# Nanobody design against a MerR family regulator

The target is a MerR family transcriptional regulator from Lachnospiraceae.

Target sequence: MNRKNYLYSSGEFAKLTGVNKRTLHYYNEIGLFRPEIIGENGYHYYTCFQFTELELILTLRKIGLSIDEIKDYSSRPSDESFTEMMTKNKHPPA

Starting nanobody, numbered sequentially along the chain: QVQLQESGGGLVQAGGSLRLSCAASGRTSSIKIVGWFRKAPGKEREFVAAIRWDGGNTYYADSVKGRFAFSRDNAKNTVYLQMNSLKPEDTAVYYCVASERRYLSITMGAEGQYWGQGTQVTVSS

Backbone model:
């Protein structure tokens, strides 16, 4: 589903990504992955632009990066930061 | 280092229209999302609308969808909220918010967020 102007609830986003709602809430609490719109009364909304972001976070966790390492990468403005991070932390290039 | 100035509020009859403006000044190049929240007396502040700066995608609360239209004018560092078919329940102070982060939060004091002073919208029945 690719709706560029659609707001996904936490339940919808969890269903579509296969990540349970508890994990999404935890990631928001620790600042690792936040809904694009954070409202009162537990209203958290995600956008379609966040599917790729979550997928990357999950991949980085799978290859062994800590939460702090992922946060540092996510604050960077460019894709070159990913390659540099992997070189410093994981020795990926031959 | 971003200042936001809202304008365009006022008193209007139910069914009428208003256009809110939010002009940004200062170091605006880092802003990633801009939105509107509103606060009615005796109610919690609530999300109204947001616009992604990159790509211009717009989002609306269900209560205003189809009646409000969010737009921007990059040449003037200004965003607009066109409010049509106004109802008494739309009466509130409307706040413009700009975020340097990839999220927009209703929480006062959220890091990287800037709030305008608010503009009063009053819809009489």
């Amino acid at each position: 589903m690719n709706r560029k102007n659609y707001l996904y609830s936490s339940g919808e986003f969890a269903k579509l990504t296969g990540v349970n709602k508890r994990t999404l809430h935890y990631y928001n609490e620790i600042g690792l992955f936040r809904p694009e719109i954070i409202g009162e009364n537990g209203y958290h909304y995600y956008t379609c632009f966040q599917f790729t972001e979550l997928e990357l976070i999950l991949t980085l966790r799978k290859i062994g990066l800590s939460i702090d390492e992922i946060k540092d990468y996510s604050s960077r403005p460019s894709d070159e930061s990913f390659t540099e991070m992997m070189t410093k932390n994981k020795h990926p290039p031959a | 280092q971003v200042q936001l100035q809202e304008s365009g509020g006022g008193l209007v009859q139910a069914g009428g229209s208003l256009r809110l403006s939010c002009a940004a000044s200062g170091r605006t190049s880092s802003i990633k999302i801009v939105g509107w929240f509103r606060k009615a007396p005796g109610k919690e502040r609530e999300f109204v609308a947001a616009i992604r700066w990159d790509g211009g995608n717009t989002y609306y609360a269900d209560s205003v969808k189809g009646r409000f239209a969010f737009s921007r004018d990059n040449a003037k560092n200004t965003v607009y909220l066109q409010m049509n078919s106004l109802k008494p329940e739309d009466t509130a102070v409307y706040y413009c918010v700009a975020s340097e982060r990839r999220y927009l939060s209703i929480t006062m004091g959220a890091e990287g967020q800037y709030w305008g002073q608010g503009t009063q919208v009053t819809v009489s029945s």

All structures and binding outcomes here are computed, and none comes from an experiment.

## CDR2 and CDR3 at the target's surface

Does T58R/Y59P make the nanobody a better or a worse binder? It is predicted to be far worse, so the starting design remains the baseline, the best design so far. In CDR2, T58 makes a backbone hydrogen bond to the target's N5, while Y59 bonds to the target's K4 backbone and rests against N5, Y6, L7 and T47. The variant has no reliable pose. Proline removes the aromatic ring and constrains the backbone, either of which could disrupt this patch.

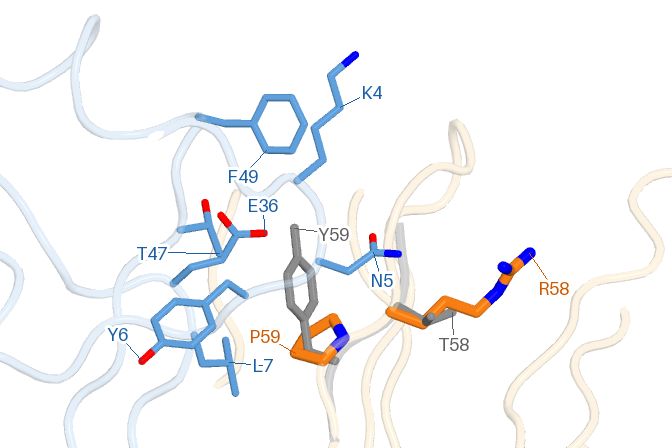
T58R/Y59P is overlaid on the earlier pose near the target's K4–L7, with old side chains gray, new ones orange and target residues blue. Here and below, any dashes link polar atoms that lie close in one sampled model; a bond that most other predictions lack is treated as absent in the text.

Would one expect Y103Q/S105L to bind less well than the baseline? No, better binding is predicted, and this becomes the baseline. In CDR3, Y103 lies against the target's R34, E36 and I38. Q103 keeps the R34 contact and hydrogen-bonds to the target's P35 backbone, while L105 touches the target's I38 as serine did. The pose shifts: CDR2 loses its hydrogen bonds to the target's K4 and N5, but R52 gains a salt bridge to the target's E53, and Y59 reaches the target's I37 and F49. These new contacts may outweigh the losses.

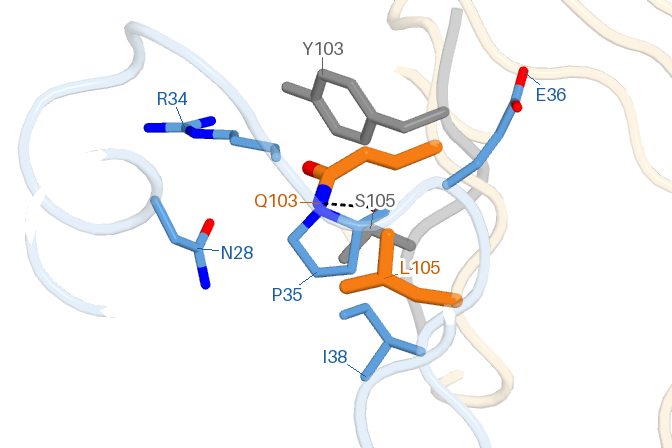
Y103Q/S105L is shown with the target's R34, P35, E36 and I38.

Will Y59L/R101K let the binder engage the target more strongly? No, the predicted binding is weaker, and the pair is dropped. L59 keeps Y59's contacts with the target's Y6, T47 and F49 but loses L7, E36 and I37. In CDR3, R101 sits near the target's like-charged R34, whereas K101 makes no lasting contact. The smaller footprint of leucine is the likelier cost.

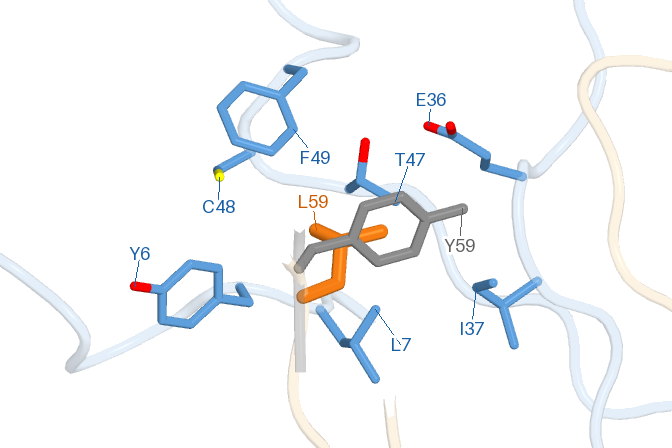
Y59L is shown with the target's Y6, L7, E36, I37, T47 and F49.

Does R52Y/L104W render the binder less effective? Yes, far less in the prediction, and the baseline stands. R52 in CDR2 forms salt bridges with the target's E36 and E53 and touches F49. L104 in CDR3 pairs its backbone with the target's E36 and I38 and leans on I37. No dependable pose emerges, perhaps because tyrosine lacks the charge or tryptophan crowds the paired strands.

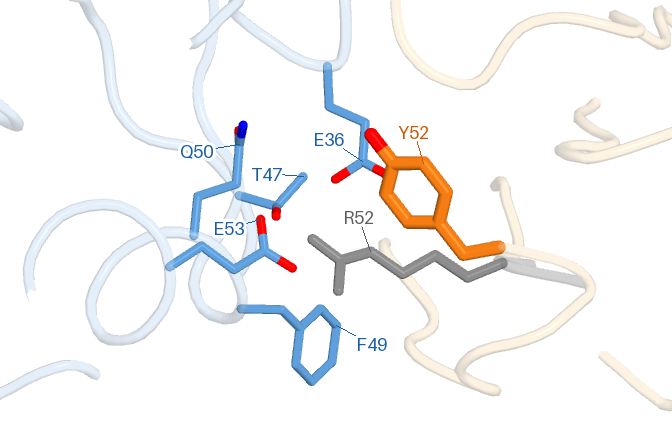
R52Y is overlaid on the earlier pose beside the target's E36, F49 and E53.

## The CDR2 flank and the CDR3 backbone

What is the impact of T58N/L105S on binding strength? Predicted strength increases, and both mutations enter the baseline. Binder residue 58 only grazes the target's Y6 and F49 in either form, and the restored S105 still meets the target's I38. The binder's Q103 and I106 lose contact with the target's R34 and E40, respectively. The contacts do not explain the gain.

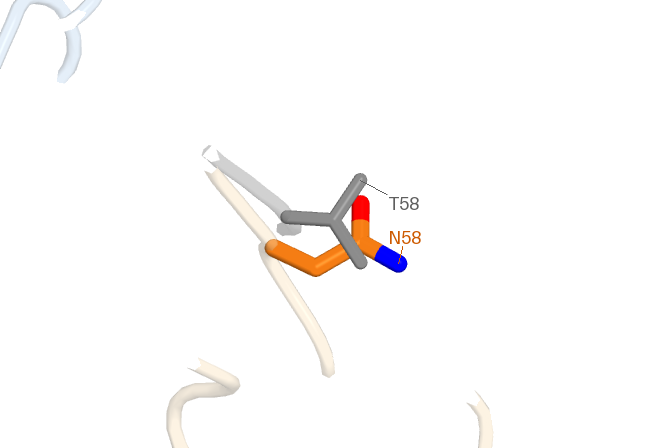
T58N is shown with no target residue near enough to draw.

Is the binder better or worse with R102S/Q103L? It is computed to be far worse, so neither mutation is kept. R102 in CDR3 forms salt bridges with the target's E36 and E53, and Q103 bonds to the target's P35 backbone and touches I38. Serine has no charge and leucine's side chain cannot hydrogen-bond, which may be why the variant finds no convincing pose.

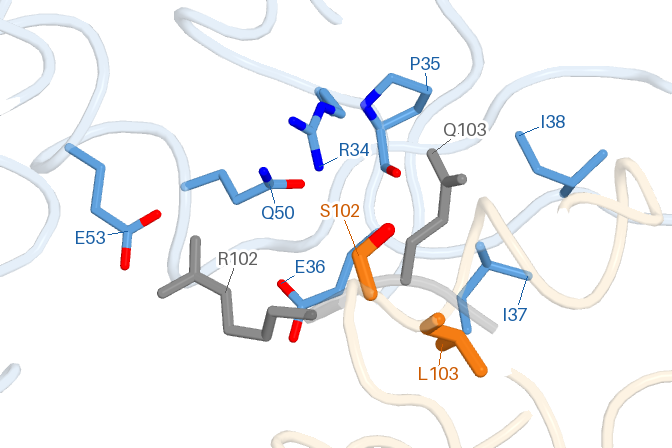
R102S/Q103L is overlaid on the earlier pose near the target's P35, E36, I38 and E53.

Should N57L/I106A be expected to weaken binding? No, stronger binding is predicted, giving a new baseline. Like asparagine, L57 in CDR2 touches the target's F49, but its hydrocarbon side chain may suit that ring better. A106 in CDR3 keeps isoleucine's backbone bond to the target's I38 and contact with G39, and adds E40. The binder's framework R45 gains a salt bridge and a backbone hydrogen bond to the target's E40, though S105 loosens from the target's I38. The smaller alanine may let the framework approach, but either mutation could account for the gain.

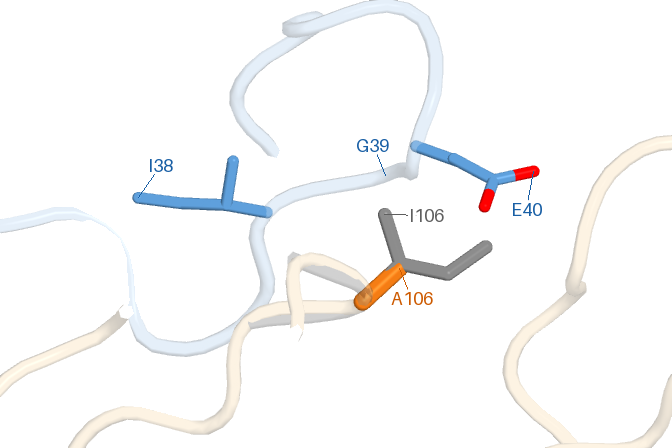
I106A is shown with the target's I38, G39 and E40.

Will Y59F/L104T strengthen the binder's hold? No, it is predicted to be far weaker, and the baseline is unchanged. Y59 now hydrogen-bonds to the target's E36 as well as covering its broad patch, and phenylalanine lacks the hydroxyl. Threonine offers less nonpolar surface than L104 to the target's I37. Either loss could explain why no pose is well supported.

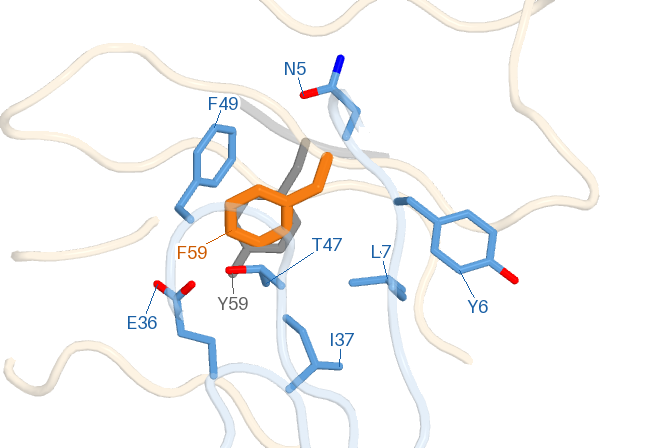
Y59F is shown with the target's Y6, L7, E36, I37, T47 and F49.

## Around the target's E36

Does I33N/L104R make the binder less effective? Yes, predicted binding falls steeply, and the pair is discarded. I33 in CDR1 rests on the target's E36, and L104 on the target's I37. Both become polar, and the model cannot place the variant reliably. A charged arginine is plausibly a poor neighbor for that isoleucine.

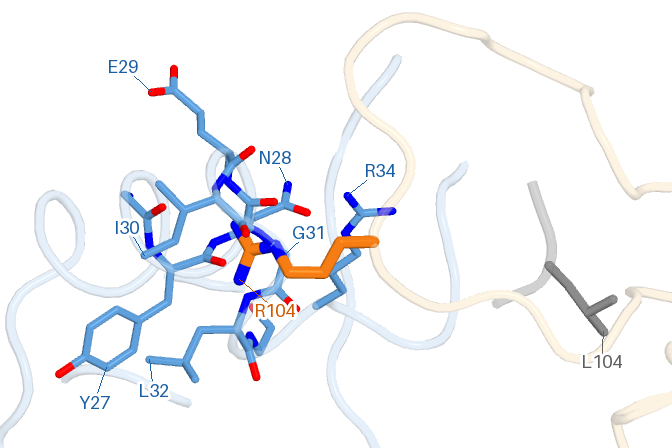
L104R is overlaid on the earlier pose, with the target's Y26–R34 drawn.

How does I33A/R102H affect binding strength? Predicted strength decreases, so the baseline stays. A33 loses isoleucine's contact with the target's E36. H102, shorter than arginine and usually neutral, only brushes that glutamate and forms neither salt bridge. The pose shifts and Y59 also leaves the target's E36, although S105 regains the target's I38. The weakened hold on E36 probably explains the decline.

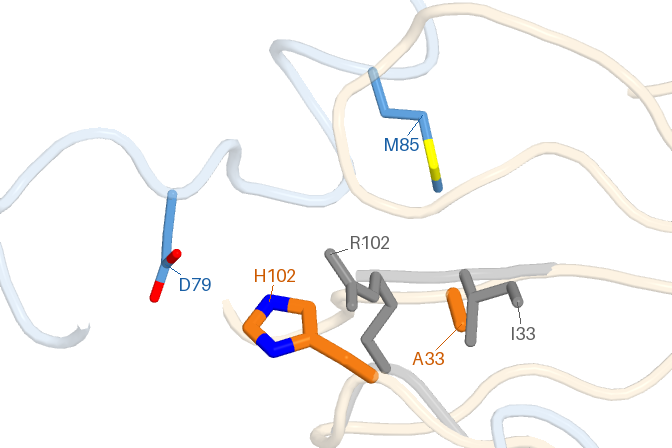
I33A/R102H is shown with the old binder overlaid on the new pose and the target's D79 and M85 drawn.

Does L104D/A106S yield a better or a worse binder? The prediction is a much worse one, which is set aside. Both binder positions pair their backbones with the target's E36–I38 strand, and the variant has no trustworthy pose. Aspartate would bring a negative charge beside the target's hydrophobic I37 and acidic E36, a likelier problem than the small change to serine.

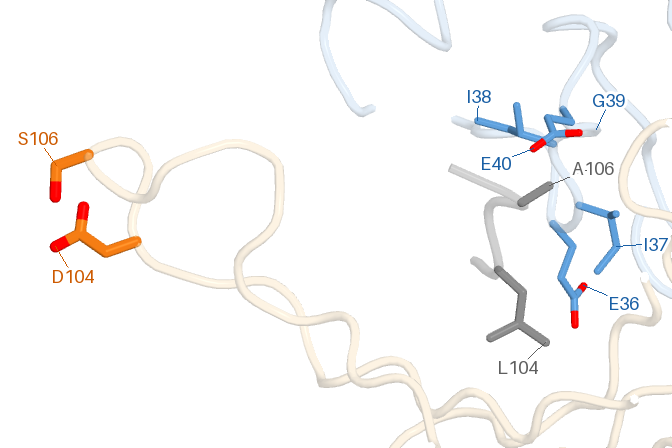
L104D/A106S is overlaid on the earlier pose along the target's E36–E40.

Would one anticipate weaker binding from R52L/L104K? Yes, far weaker binding is predicted, and the baseline holds. Leucine cannot replace R52's salt bridges to the target's E36 and E53, and lysine puts a charge where L104 meets the target's I37. The pose becomes uncertain, and either mutation could be responsible.

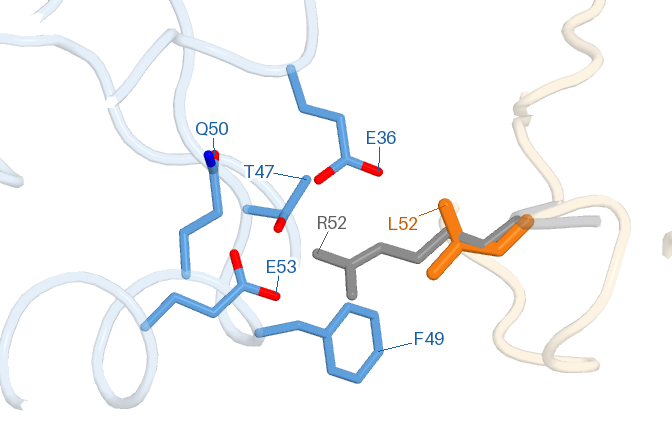
R52L is overlaid on the earlier pose near the target's E36, F49 and E53.

Will R52F/N58T help the binder engage more strongly? No, the computed binding is far weaker, with no credible pose, and both are dropped. N58 is only at the fringe of the target's Y6 and F49, and earlier designs docked with threonine there. That points to the loss of R52's salt bridges as the probable cause.

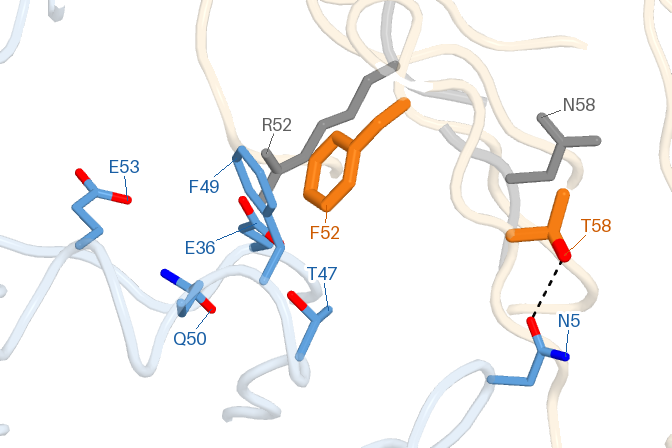
R52F/N58T is shown with the target's N5, E36, F49 and E53.

## Along the target's E36–I38 strand

Does I33L/Q103Y reduce the binder's effectiveness? Yes, by a large predicted margin, so the baseline is retained. L33 still touches the target's E36. Y103 keeps glutamine's contacts with the target's E36 and I38 and adds R34, but gives up the hydrogen bond to P35. The neighboring R102 also loses its salt bridge to the target's E36. These polar links seem to matter more than the added bulk.

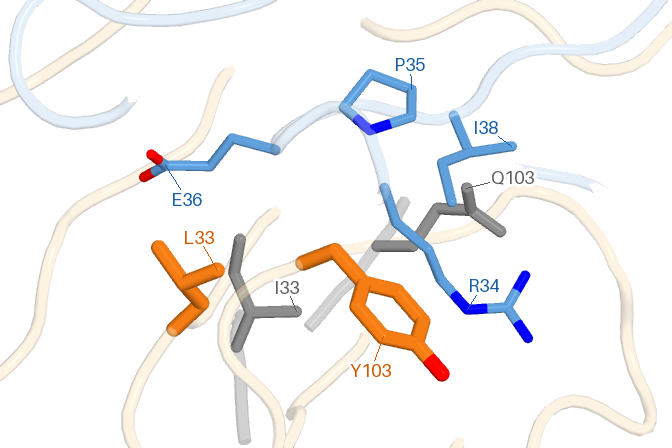
I33L/Q103Y is shown with the target's R34, P35, E36 and I38.

What does L104I/S105D do to binding strength? Predicted strength drops sharply, and the pair is not kept. I104 preserves leucine's backbone bonds and its contact with the target's I37, and D105 meets the target's I38 more firmly than serine. The binder's T107 gains contact with the target's E40, but R45 loses its salt bridge there. Aspartate may be unwelcome on this acidic surface, though the contacts hardly explain so large a fall.

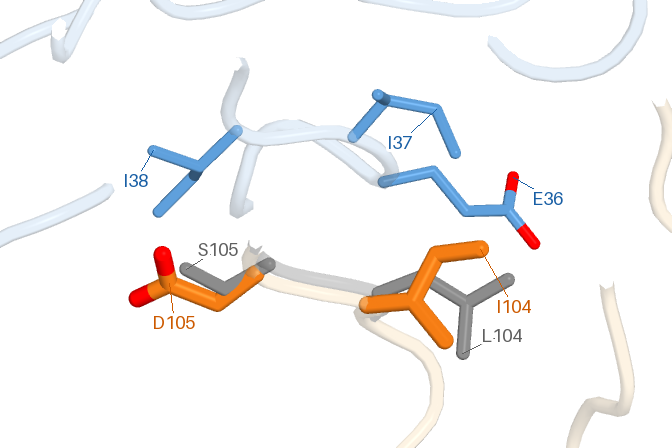
L104I/S105D is shown with the target's E36, I37 and I38.

Is Y59R/L104G better or worse than the baseline? It is predicted to be far worse and is discarded. Arginine replaces the ring spread over the target's Y6, L7, I37 and F49, while glycine removes the side chain against the target's I37 and makes the paired backbone more flexible. Either could leave the variant without a settled pose.

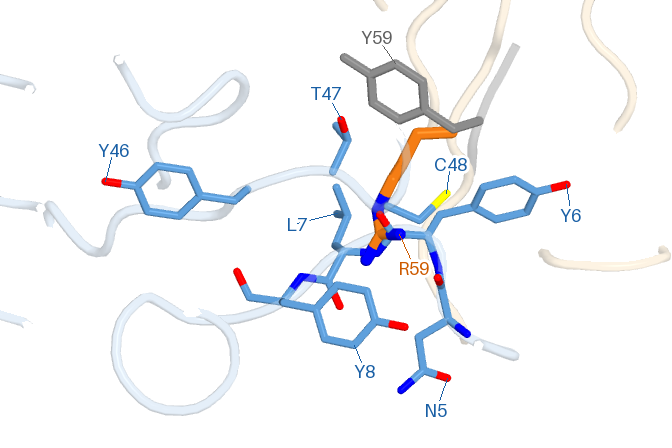
Y59R is overlaid on the earlier pose near the target's Y6, L7 and T47.

## What the target wants from a binder

The best design carries N57L/T58N/Y103Q/I106A, with residue 105 back to serine. It is predicted to bind far better than the start, with a confidently modelled interface.

Final sequence: QVQLQESGGGLVQAGGSLRLSCAASGRTSSIKIVGWFRKAPGKEREFVAAIRWDGGLNYYADSVKGRFAFSRDNAKNTVYLQMNSLKPEDTAVYYCVASERRQLSATMGAEGQYWGQGTQVTVSS

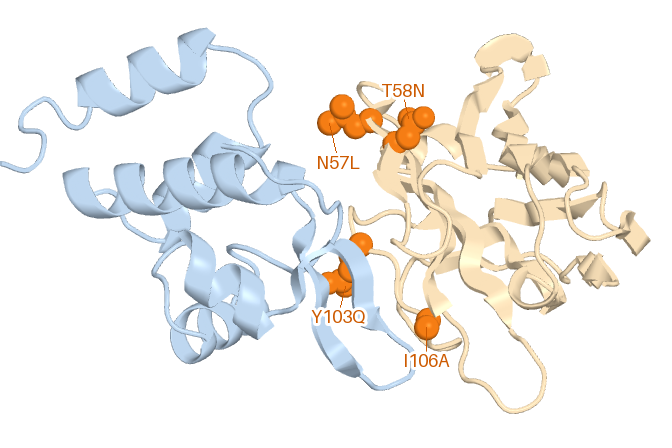
The final complex shows the target in pale blue, the binder in pale orange and the side chains changed from the start as orange spheres.

Because mutations came in pairs, single-position preferences are inferences. The predictions favor a CDR3 that pairs with the target's E36–I38 strand through the backbones of residues 104 and 106, with leucine at 104, serine at 105 and a small alanine at 106. They favor arginines at binder positions 52 and 102 for the target's E36 and E53, and framework R45 for the target's E40. Glutamine at 103 supplies a hydrogen bond to the target's P35 backbone. Tyrosine at 59 covers the largely hydrophobic patch and bonds to the target's E36, supported by the binder's I33 on that glutamate and L57 on the target's F49.

The predictions disfavor removing the charge at 52 or 102, adding acidic residues beside the target's strand, and restoring tyrosine at 103. Every variant that replaces Y59 or L104 fares worse in the models, even when the substitution is conservative.